# Mutating an antibody Fv against a DUF4377 domain-containing protein

Our target is a DUF4377 domain-containing protein from Flavobacteriaceae: MALALIVILTFSNCSGDDSFEFSPDPTCGRNINFIVEVIPEGAGIVNRSEYVNSFGLNGLMPFQVIEYFAIPADGYQFIKWDLAPIADREENPISLIPCDINPVYTTVRIKAIFELREE

Our starting Fv, with each chain numbered sequentially and prefixed H: or L: (target residues go unprefixed), is: VH: QVHLVQSGSELKKPGASVKVSCKASGYTFKYRTIKWVRQAPGQGLEWMGWISTDSGKTAYAQGFTGRFVFSLDTSVDTAFLEISSLKTEDTGIYYCATGGYSPDPDDPSYYDALAVWGRGTLVTVSS VL: QSVLTQPPSASGTPGQSVNISCSGSSSIFGRRDVYWYQQLPGTAPKLLIYRDDERPSGVPDRFSGSKSDTSASLAISGLRSEDEADYYCATKNSFLNSYLFGGGTKLTVL

Predicted starting complex, target first:
């Protein structure tokens, strides 16, 4: 029952199998409010996508991946992500994995920093 | 071309201080964090931490939170590592490094590895 | 002690293929990208592989990377004498923007 996830709202249980596997929560119990800003206003947009990846035990260990992709407006270039309370990042896109975020944090602020491109 | 040019070798006695420089060229300095890596003689690479060249925010790995200080002079696109109260165990090569980026503004792809390295600065601490 | 374990040495003959392994816990390898660095004698490290299996511009395609749940591997095909170097795996902790290096593998080409 590789797809028996806690998130599935678990239609249930099948008969005849003595092994009962936990369905790991791909967010690892994190309930994080991600707040996205573009700096300066109008300098670009931020696309968000998400998927669930997996590892171990034939893929029974799922984890959520959230990707943010900063896209500059005409004349601007992407500089960095100012992330709080986590570390600043320079790559674009970035991947954030809720399972890796310290559980004391319930809000992550994501500022995409752009500047005018020098010609 | 992106370059990190590091200062020359240093020979110091225990208890002294040293300041290693890392001058960046070929890119806009505030766009990339400077990372520091140590390599003791005959040993592997050891992560030390980073400094944000935009804000000056620093992070230090376990074991580097005391006598090791990262700093910047943004007027000359230069990062520094200062080590105070030198010990013989501080002997090693100190590298600065930074990430790569795509030069094409329409392809914002970027890899987040340590793509550009300085040559390293040998610091020798002996009595 | 390193969280990432590499064999201290490896060897091969010109023209052969070699693999250099990097082992760690499944919770780390399953969620973190792997990087490989080459360090020729007396030189700074050079990026060979990023994000498990990507090559930067200028790295020959005879270098390739792979990753499983508990290990990563650098493969070098068509081994040449200039490949004699130390090789380091690394992972990145995105929360801390920090790297963790393996202990390194000295490759000897016989």
């Amino acid at each position: 029952m590789a797809l028996a996830l806690i998130v599935i709202l678990t239609f249930s249980n099948c008969s005849g199998d003595d092994s009962f596997e936990f369905s790991p929560d791909p967010t690892c119990g994190r309930n994080i409010n991600f707040i996205v800003e573009v700096i300066p206003e109008g300098a670009g947009i931020v696309n968000r996508s998400e998927y669930v990846n997996s590892f171990g035990l034939n893929g029974l260990m799922p984890f959520q991946v959230i990707e943010y992709f900063a896209i500059p407006a005409d004349g601007y270039q992407f500089i960095k992500w100012d992330l709080a309370p986590i570390a600043d990042r320079e790559e674009n896109p970035i991947s954030l994995i809720p399972c890796d975020i310290n559980p004391v944090y319930t809000t992550v602020r994501i500022k995409a920093i752009f500047e005018l491109r020098e010609e | 071309q992106v370059h990190l040019v590091q200062s020359g070798s240093e020979l110091k006695k225990p208890g002294a201080s040293v300041k290693v420089s890392c001058k960046a060229s070929g890119y806009t300095f505030k766009y990339r964090t400077i990372k520091w890596v140590r390599q003791a003689p005959g040993q592997g690479l050891e992560w030390m931490g980073w400094i944000s060249t935009d804000s000056g925010k620093t992070a230090y790995a376990q074991g580097f939170t005391g006598r090791f200080v990262f700093s910047l002079d943004t007027s000359v696109d230069t990062a520094f590592l200062e080590i105070s109260s030198l010990k013989t165990e501080d002997t090693g090569i100190y590298y600065c490094a930074t990430g790569g980026y795509s030069p094409d503004p329409d392809d914002p792809s970027y890899y987040d590895a340590l793509a550009v390295w300085g040559r390293g600065t040998l610091v020798t601490v002996s009595s | 002690q390193s969280v990432l374990t590499q064999p201290p040495s490896a060897s091969g003959t010109p023209g052969q293929s070699v693999n250099i392994s990097c082992s760690g816990s499944s919770s780390i390898f399953g969620r973190r990208d792997v990087y490989w660095y080459q360090q020729l004698p007396g030189t700074a490290p050079k990026l060979l592989i990023y994000r498990d299996d990507e090559r930067p511009s200028g790295v020959p395609d005879r270098f390739s990377g792979s990753k499983s749940d508990t290990s990563a591997s650098l493969a070098i095909s068509g081994l040449r004498s200039e490949d004699e170097a130390d090789y380091y795996c690394a992972t990145k902790n995105s929360f801390l923007n920090s790297y963790l290096f393996g202990g390194g593998t000295k490759l000897t080409v016989l």

Every structure and binding effect here is computed, so take each as a plausible guess rather than a measurement.

## H:arginine 32 to valine and L:phenylalanine 95 to glutamine

For this mutant, predicted affinity is far lower than for the starting design. Originally, H:Arg32 in CDR-H1 only grazes Ile79 and Glu90, while L:Phe95 in CDR-L3 nestles against Ile86, Ile101 and Tyr105. Polar glutamine plausibly suits that greasy patch poorly, but the mutant cannot be placed reliably, and either mutation could be responsible. We keep the starting design.

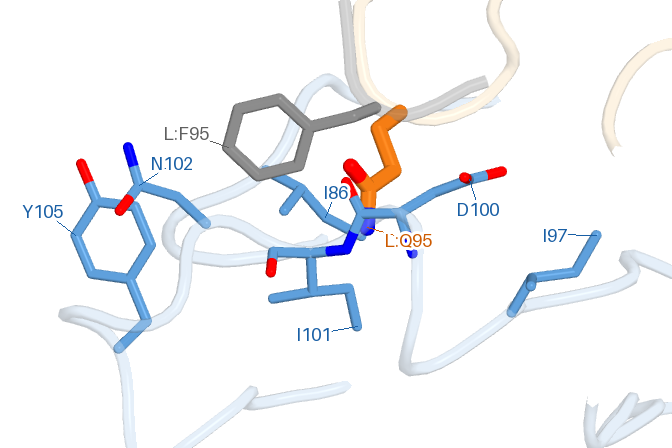
L:phenylalanine 95 to glutamine is laid onto the earlier pose near Ile86, Ile101 and Tyr105, with the old side chain gray, the new one orange and target residues blue. Here and below, any dashes link polar atoms that lie close in one sampled model; some don't hold up in repeat predictions, and the text doesn't count them.

## H:arginine 32 to glutamine and L:glycine 30 to glutamate

Predicted affinity goes down sharply. L:Gly30 in CDR-L1 lies at the edge of Phe55 and Phe63, where a charge may be unwelcome, and H:Arg32 is again replaced. With no trustworthy structure, we cannot separate these explanations. Neither mutation stays.

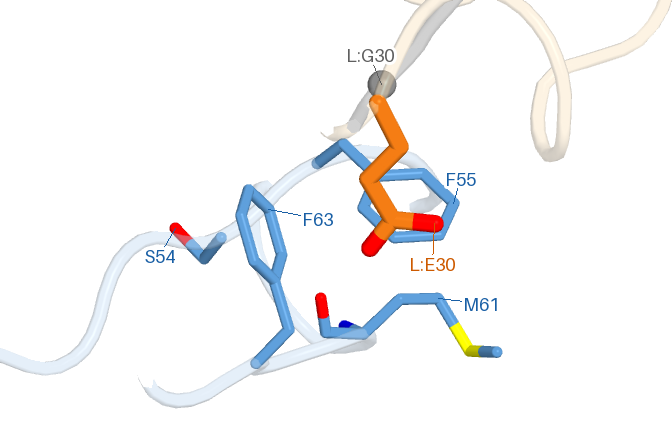
L:glycine 30 to glutamate is laid onto the earlier pose beside Phe55, Met61 and Phe63.

## H:tyrosine 110 to glycine and L:glycine 30 to asparagine

The expected consequence for complex formation is no real difference. In CDR-H3, glycine gives up the packing of H:Tyr110 against Glu90 and Glu91. Meanwhile, L:Asn30 settles against Phe55 and Phe63, and framework residue L:Asp69 gains a hydrogen bond to the Leu57 backbone. The gains may offset the loss, and we leave the design unchanged.

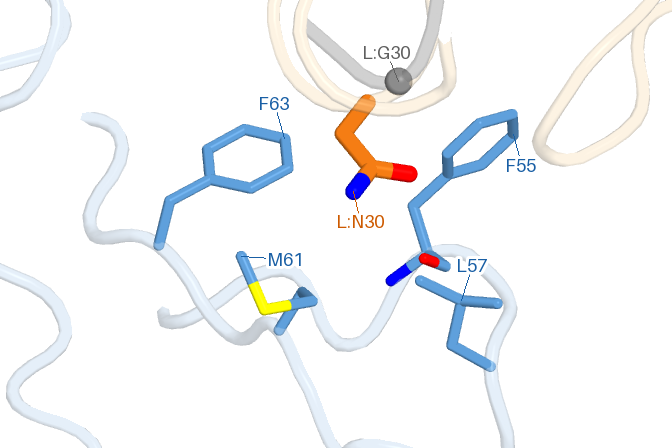
L:glycine 30 to asparagine appears with Phe55, Leu57 and Phe63.

## H:aspartate 54 to valine and L:leucine 96 to phenylalanine

This complex is likely much looser than with the best design so far. H:Asp54 in CDR-H2 forms a salt bridge with Lys80, which valine cannot make. L:Leu96 in CDR-L3 merely brushes Ala87. Losing the charge pair is a reasonable suspect, although no dependable binding arrangement emerges. We discard both mutations.

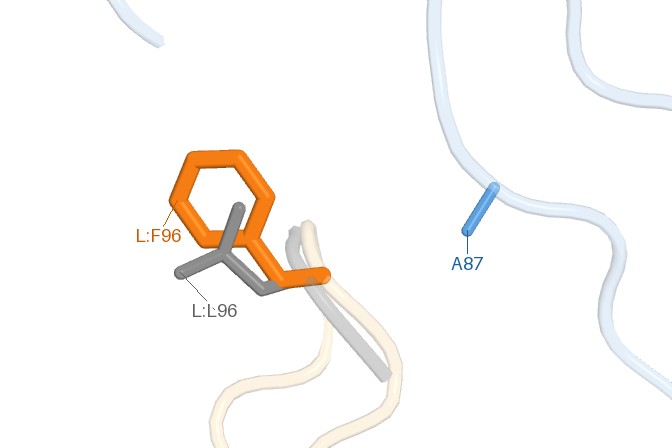
L:leucine 96 to phenylalanine is shown beside Ala87.

## H:threonine 33 to serine and L:asparagine 97 to glycine

Against the best design so far, this mutant's computed affinity is higher. H:Ser33 in CDR-H1 keeps both of threonine's hydrogen bonds to Glu90, through backbone and hydroxyl. In CDR-L3, L:Gly97 loses asparagine's bond to the Asp88 backbone and only skims Arg89, but the L:Phe95 backbone gains a bond to that arginine. Perhaps glycine lets the loop settle, though neither mutation is tested alone. We carry both forward.

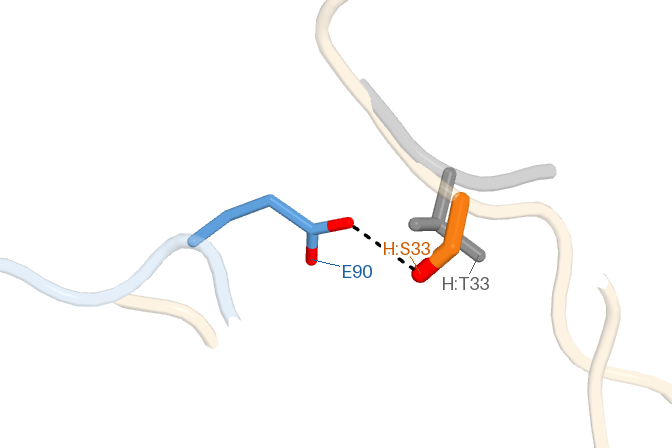
H:threonine 33 to serine is shown with Glu90.

## H:tyrosine 31 to alanine and H:serine 55 to threonine

Predicted affinity falls steeply. H:Tyr31 in CDR-H1 rests against Ile79 and Glu115 and hydrogen-bonds to the latter, using a ring and hydroxyl that alanine lacks. H:Ser55 in CDR-H2 hardly reaches Asp88, so the tyrosine seems the likelier cause, but the mutant's placement is uncertain. Both mutations are dropped.

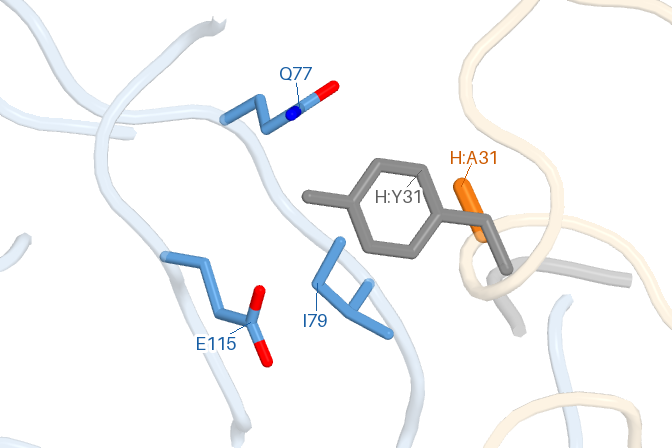
H:tyrosine 31 to alanine appears among Gln77, Ile79 and Glu115.

## H:arginine 32 to histidine and L:leucine 96 to lysine

For complex formation, the prediction is a large loss. H:Arg32 now leans on Glu90, which histidine scarcely reaches. L:Leu96 lightly touches Ile86 and Arg89, and lysine retains only the latter contact, possibly with some charge repulsion. H:Tyr110 gains packing against Glu91. These modest changes do not fully explain the drop, and we keep neither mutation.

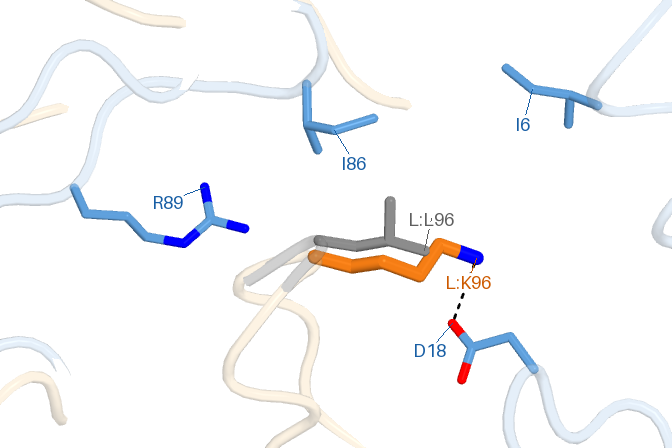
L:leucine 96 to lysine is shown with Ile86 and Arg89.

## H:serine 109 to threonine and L:arginine 31 to tyrosine

The complex is likely far tighter than with the best design so far. L:Arg31 in CDR-L1 pairs with Asp100 but otherwise lies against nonpolar Phe55, Phe63, Ile97 and Cys99. Tyrosine gives up the salt bridge, packs against Asn53, Met61, Phe63, Val65 and Ile97, and hydrogen-bonds to the backbones of Met61 and Phe63. A ring with a polar tip seems well suited to this surface.

In CDR-H3, H:Thr109 grazes Phe69, Asn92 and Pro93, where serine makes no lasting contact. The binder also shifts, bringing H:Pro103 onto Ile79, and H:Pro105 and H:Asp106 to Arg117. We cannot divide the credit, and both mutations go forward.

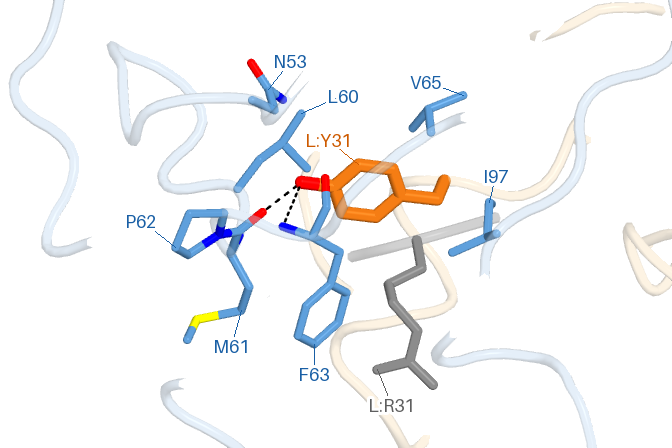
L:arginine 31 to tyrosine appears among Asn53, Met61, Phe63, Val65 and Ile97.

## H:tyrosine 31 to asparagine and L:lysine 92 to isoleucine

This mutant's modelled affinity is far lower than that of the best design so far. H:Asn31 still meets Ile79 but loses tyrosine's hydrogen bonds to Gln77 and Glu115. In CDR-L3, isoleucine removes the salt bridge from L:Lys92 to Glu91 and finds no stable partner. New contacts, including a salt bridge from H:Asp112 to Arg89, apparently cannot compensate. We set the pair aside.

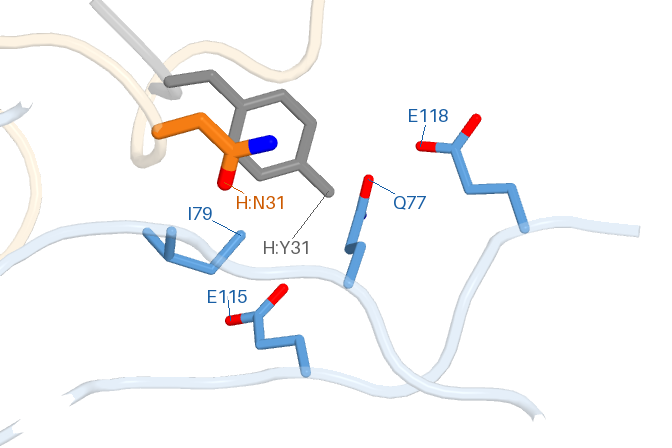
H:tyrosine 31 to asparagine is shown with Gln77, Ile79 and Glu115.

## H:tyrosine 31 to phenylalanine and H:tyrosine 110 to leucine

Predicted affinity goes down a long way. H:Leu110 preserves the packing against Glu90 and the backbone bond with Asn92. H:Phe31 keeps Ile79 but has no hydroxyl for Gln77 and Glu115. That points toward the hydroxyl, although CDR-H3 also loses contacts with Ile79 and Arg117. Both tyrosines stay.

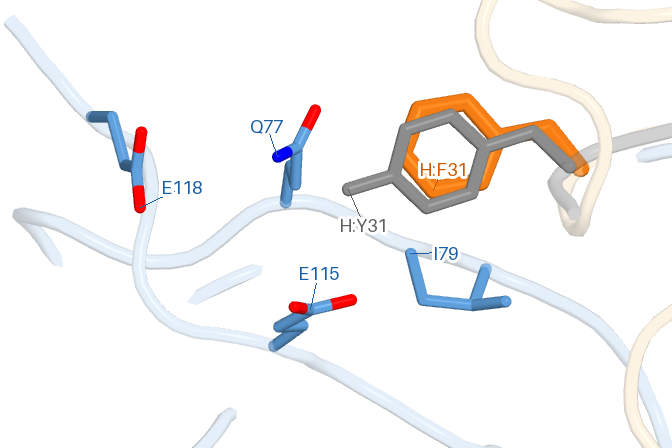
H:tyrosine 31 to phenylalanine appears beside Gln77, Ile79 and Glu115.

## H:aspartate 54 to glutamate and H:threonine 109 to histidine

The computed effect on complex formation is a heavy loss. H:Glu54 retains the salt bridge to Lys80, while H:His109 loses threonine's faint contacts. Elsewhere, heavy-chain contacts with Asp88, Ile79 and Arg117 disappear as CDR-L1 gains packing against Phe55 and Cys99. The larger side chains may unsettle the heavy chain, but the cause is unclear. We adopt neither.

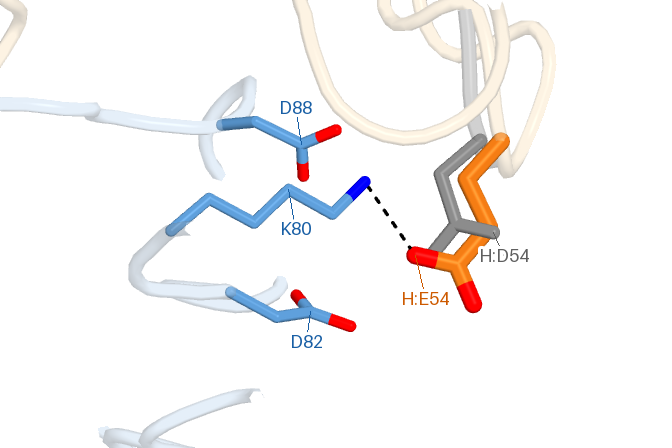
H:aspartate 54 to glutamate is shown near Lys80, Asp82 and Asp88, with the old binder laid onto the new pose.

## L:glycine 30 to arginine and L:asparagine 93 to arginine

This complex is likely much looser than with the best design so far. Both original residues make only glancing contacts, whereas L:Arg30 lies against Phe63 and L:Arg93 in CDR-L3 pairs with Asp100. However, the binder moves, breaking contacts from H:Tyr31 to Glu115, H:Trp50 to Ala87 and H:Ser52 to Asp88. The local gains seem to cost more elsewhere, so we drop both.

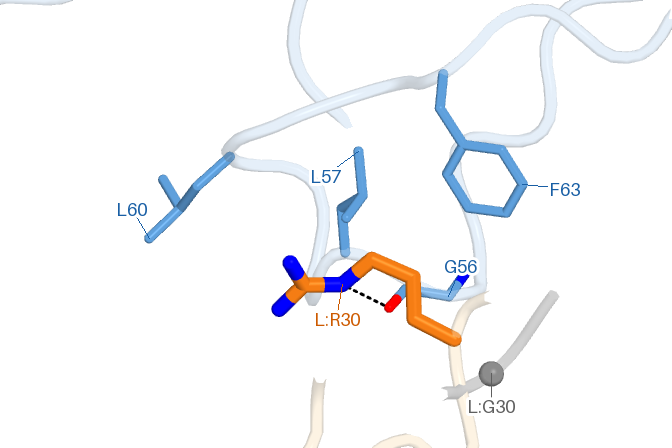
L:glycine 30 to arginine appears with Leu57, Leu60 and Phe63.

## H:proline 103 to threonine and L:tyrosine 31 to arginine

Relative to the best design so far, expected affinity is lower. In CDR-H3, H:Thr103 loses proline's contact with Ile79. The restored L:Arg31 regains Asp100 in a shifted pose but lacks tyrosine's bonds to the Met61 and Phe63 backbones. This supports a preference for tyrosine without isolating it. Neither mutation is kept.

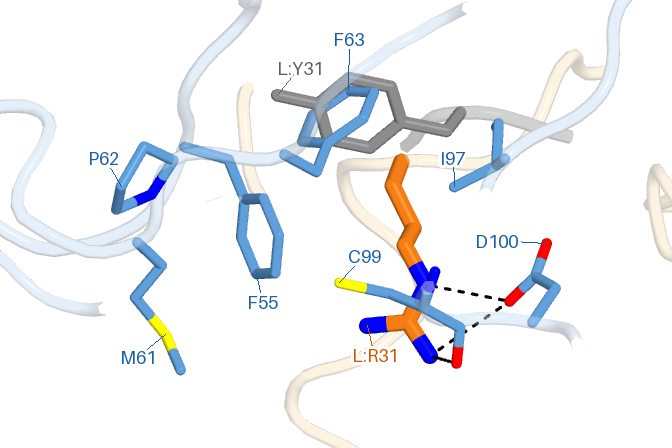
L:tyrosine 31 to arginine is shown among Phe55, Met61, Phe63, Cys99 and Asp100.

## H:proline 108 to phenylalanine and L:isoleucine 28 to tryptophan

Predicted affinity stays about the same. In CDR-H3, H:Phe108 trades Phe69 for Ile71 while keeping Pro72 and its backbone bond to Asn92. In CDR-L1, L:Trp28 loses most of isoleucine's packing against Phe63 and Asp100, but other light-chain residues pick up Phe55 and Cys99. The exchanges may roughly cancel, and we leave both mutations behind.

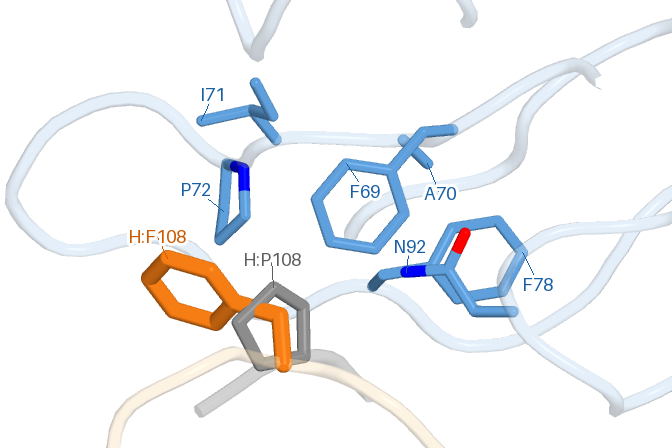
H:proline 108 to phenylalanine appears with Phe69, Ile71, Pro72 and Asn92.

## H:aspartate 106 to arginine and L:serine 94 to asparagine

The predicted consequence for complex formation is a gain. In CDR-H3, H:Arg106 forfeits aspartate's salt bridge to Arg117 and finds no steady partner. In CDR-L3, L:Asn94 keeps its backbone bond to Arg89 and exchanges serine's contacts with Ile97 and Asp100 for a bond to the Ser95 backbone.

The binder shifts, and H:Arg32 gains a bond to the Ile79 backbone and packing against Glu90, while H:Ser55 and H:Lys57 release Asp88. The benefit may come from this reseating, which we cannot assign to either mutation. We keep both.

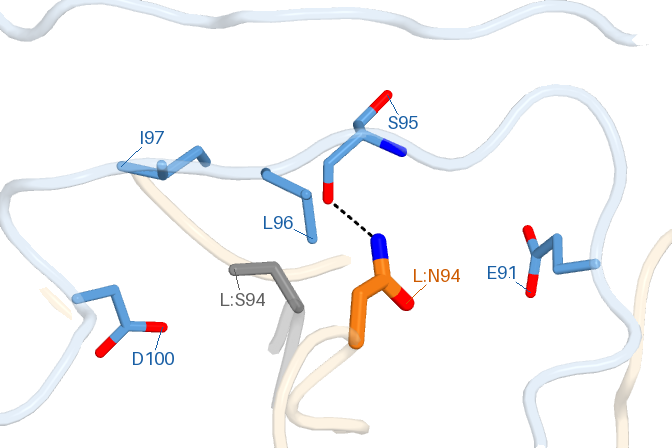
L:serine 94 to asparagine is shown beside Ser95, Ile97 and Asp100.

## H:aspartate 107 to glutamate and L:tyrosine 35 to aspartate

The complex is likely far looser than with the best design so far. Either acid at H:107 in CDR-H3 just brushes Phe69. L:Tyr35 in CDR-L1 grazes Glu91, whereas aspartate makes no stable contact and might be repelled. The pose changes, H:Asp112 approaches the like-charged Glu91, and H:Arg32 loses its bond to Ile79. We reject the pair.

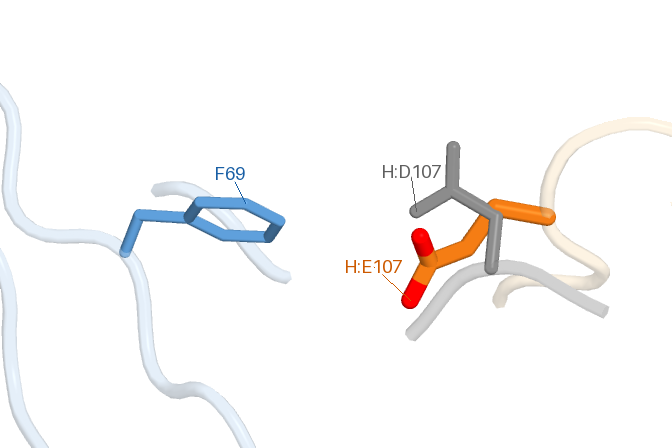
H:aspartate 107 to glutamate appears next to Phe69.

## The resulting design and what this target wants

The best design overall adds H:Ser33, H:Arg106, H:Thr109, L:Tyr31, L:Asn94 and L:Gly97 in place of the original residues. It is predicted to bind far better than the start, with a confidently modelled interface.

Here is its sequence: VH: QVHLVQSGSELKKPGASVKVSCKASGYTFKYRSIKWVRQAPGQGLEWMGWISTDSGKTAYAQGFTGRFVFSLDTSVDTAFLEISSLKTEDTGIYYCATGGYSPDPRDPTYYDALAVWGRGTLVTVSS VL: QSVLTQPPSASGTPGQSVNISCSGSSSIFGYRDVYWYQQLPGTAPKLLIYRDDERPSGVPDRFSGSKSDTSASLAISGLRSEDEADYYCATKNNFLGSYLFGGGTKLTVL

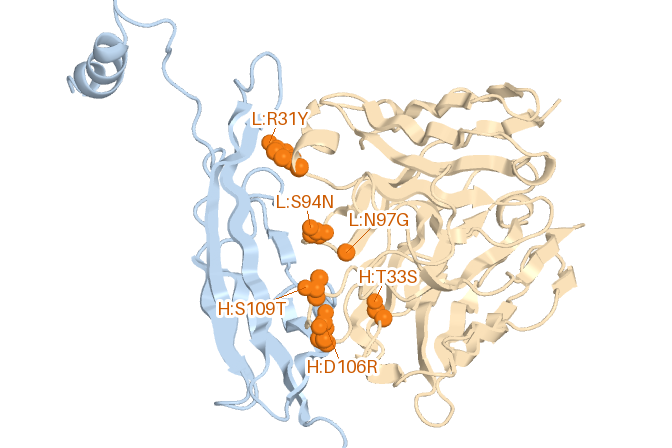
The whole final complex shows the target in pale blue, the binder in pale orange and the mutated side chains as orange spheres.

So what do the predictions favor? On the light chain, they favor aromatic rings against hydrophobic surfaces. L:Tyr31 covers Phe55, Phe63, Ile97 and Cys99, while L:Phe95 sits among Leu83, Ile86, Leu96, Ile101, Tyr105 and Val108. Nearby, L:Asn94 and L:Gly97 accompany a loop whose backbone holds Arg89.

The target's charged residues call for complementary partners. Glu90 takes a small hydroxyl from H:Ser33 and a positive charge from H:Lys35. Glu91 pairs with L:Lys92, Asp100 with L:Arg32, and Lys80 with H:Asp54. Glu115 takes H:Lys30 and the hydroxyl of H:Tyr31, whose ring covers Ile79. H:Pro108 and H:Tyr110 hold Asn92 through their backbones, and their side chains appear more negotiable.

The predictions argue against replacing H:Tyr31, H:Arg32, H:Asp54 or L:Leu96, or putting a charge in place of L:Gly30. Every such mutant fares far worse, though always with a second mutation present. They also caution against chasing salt bridges: both later improvements give one up at a mutated position, and a new one can come with a shift that breaks contacts across the interface.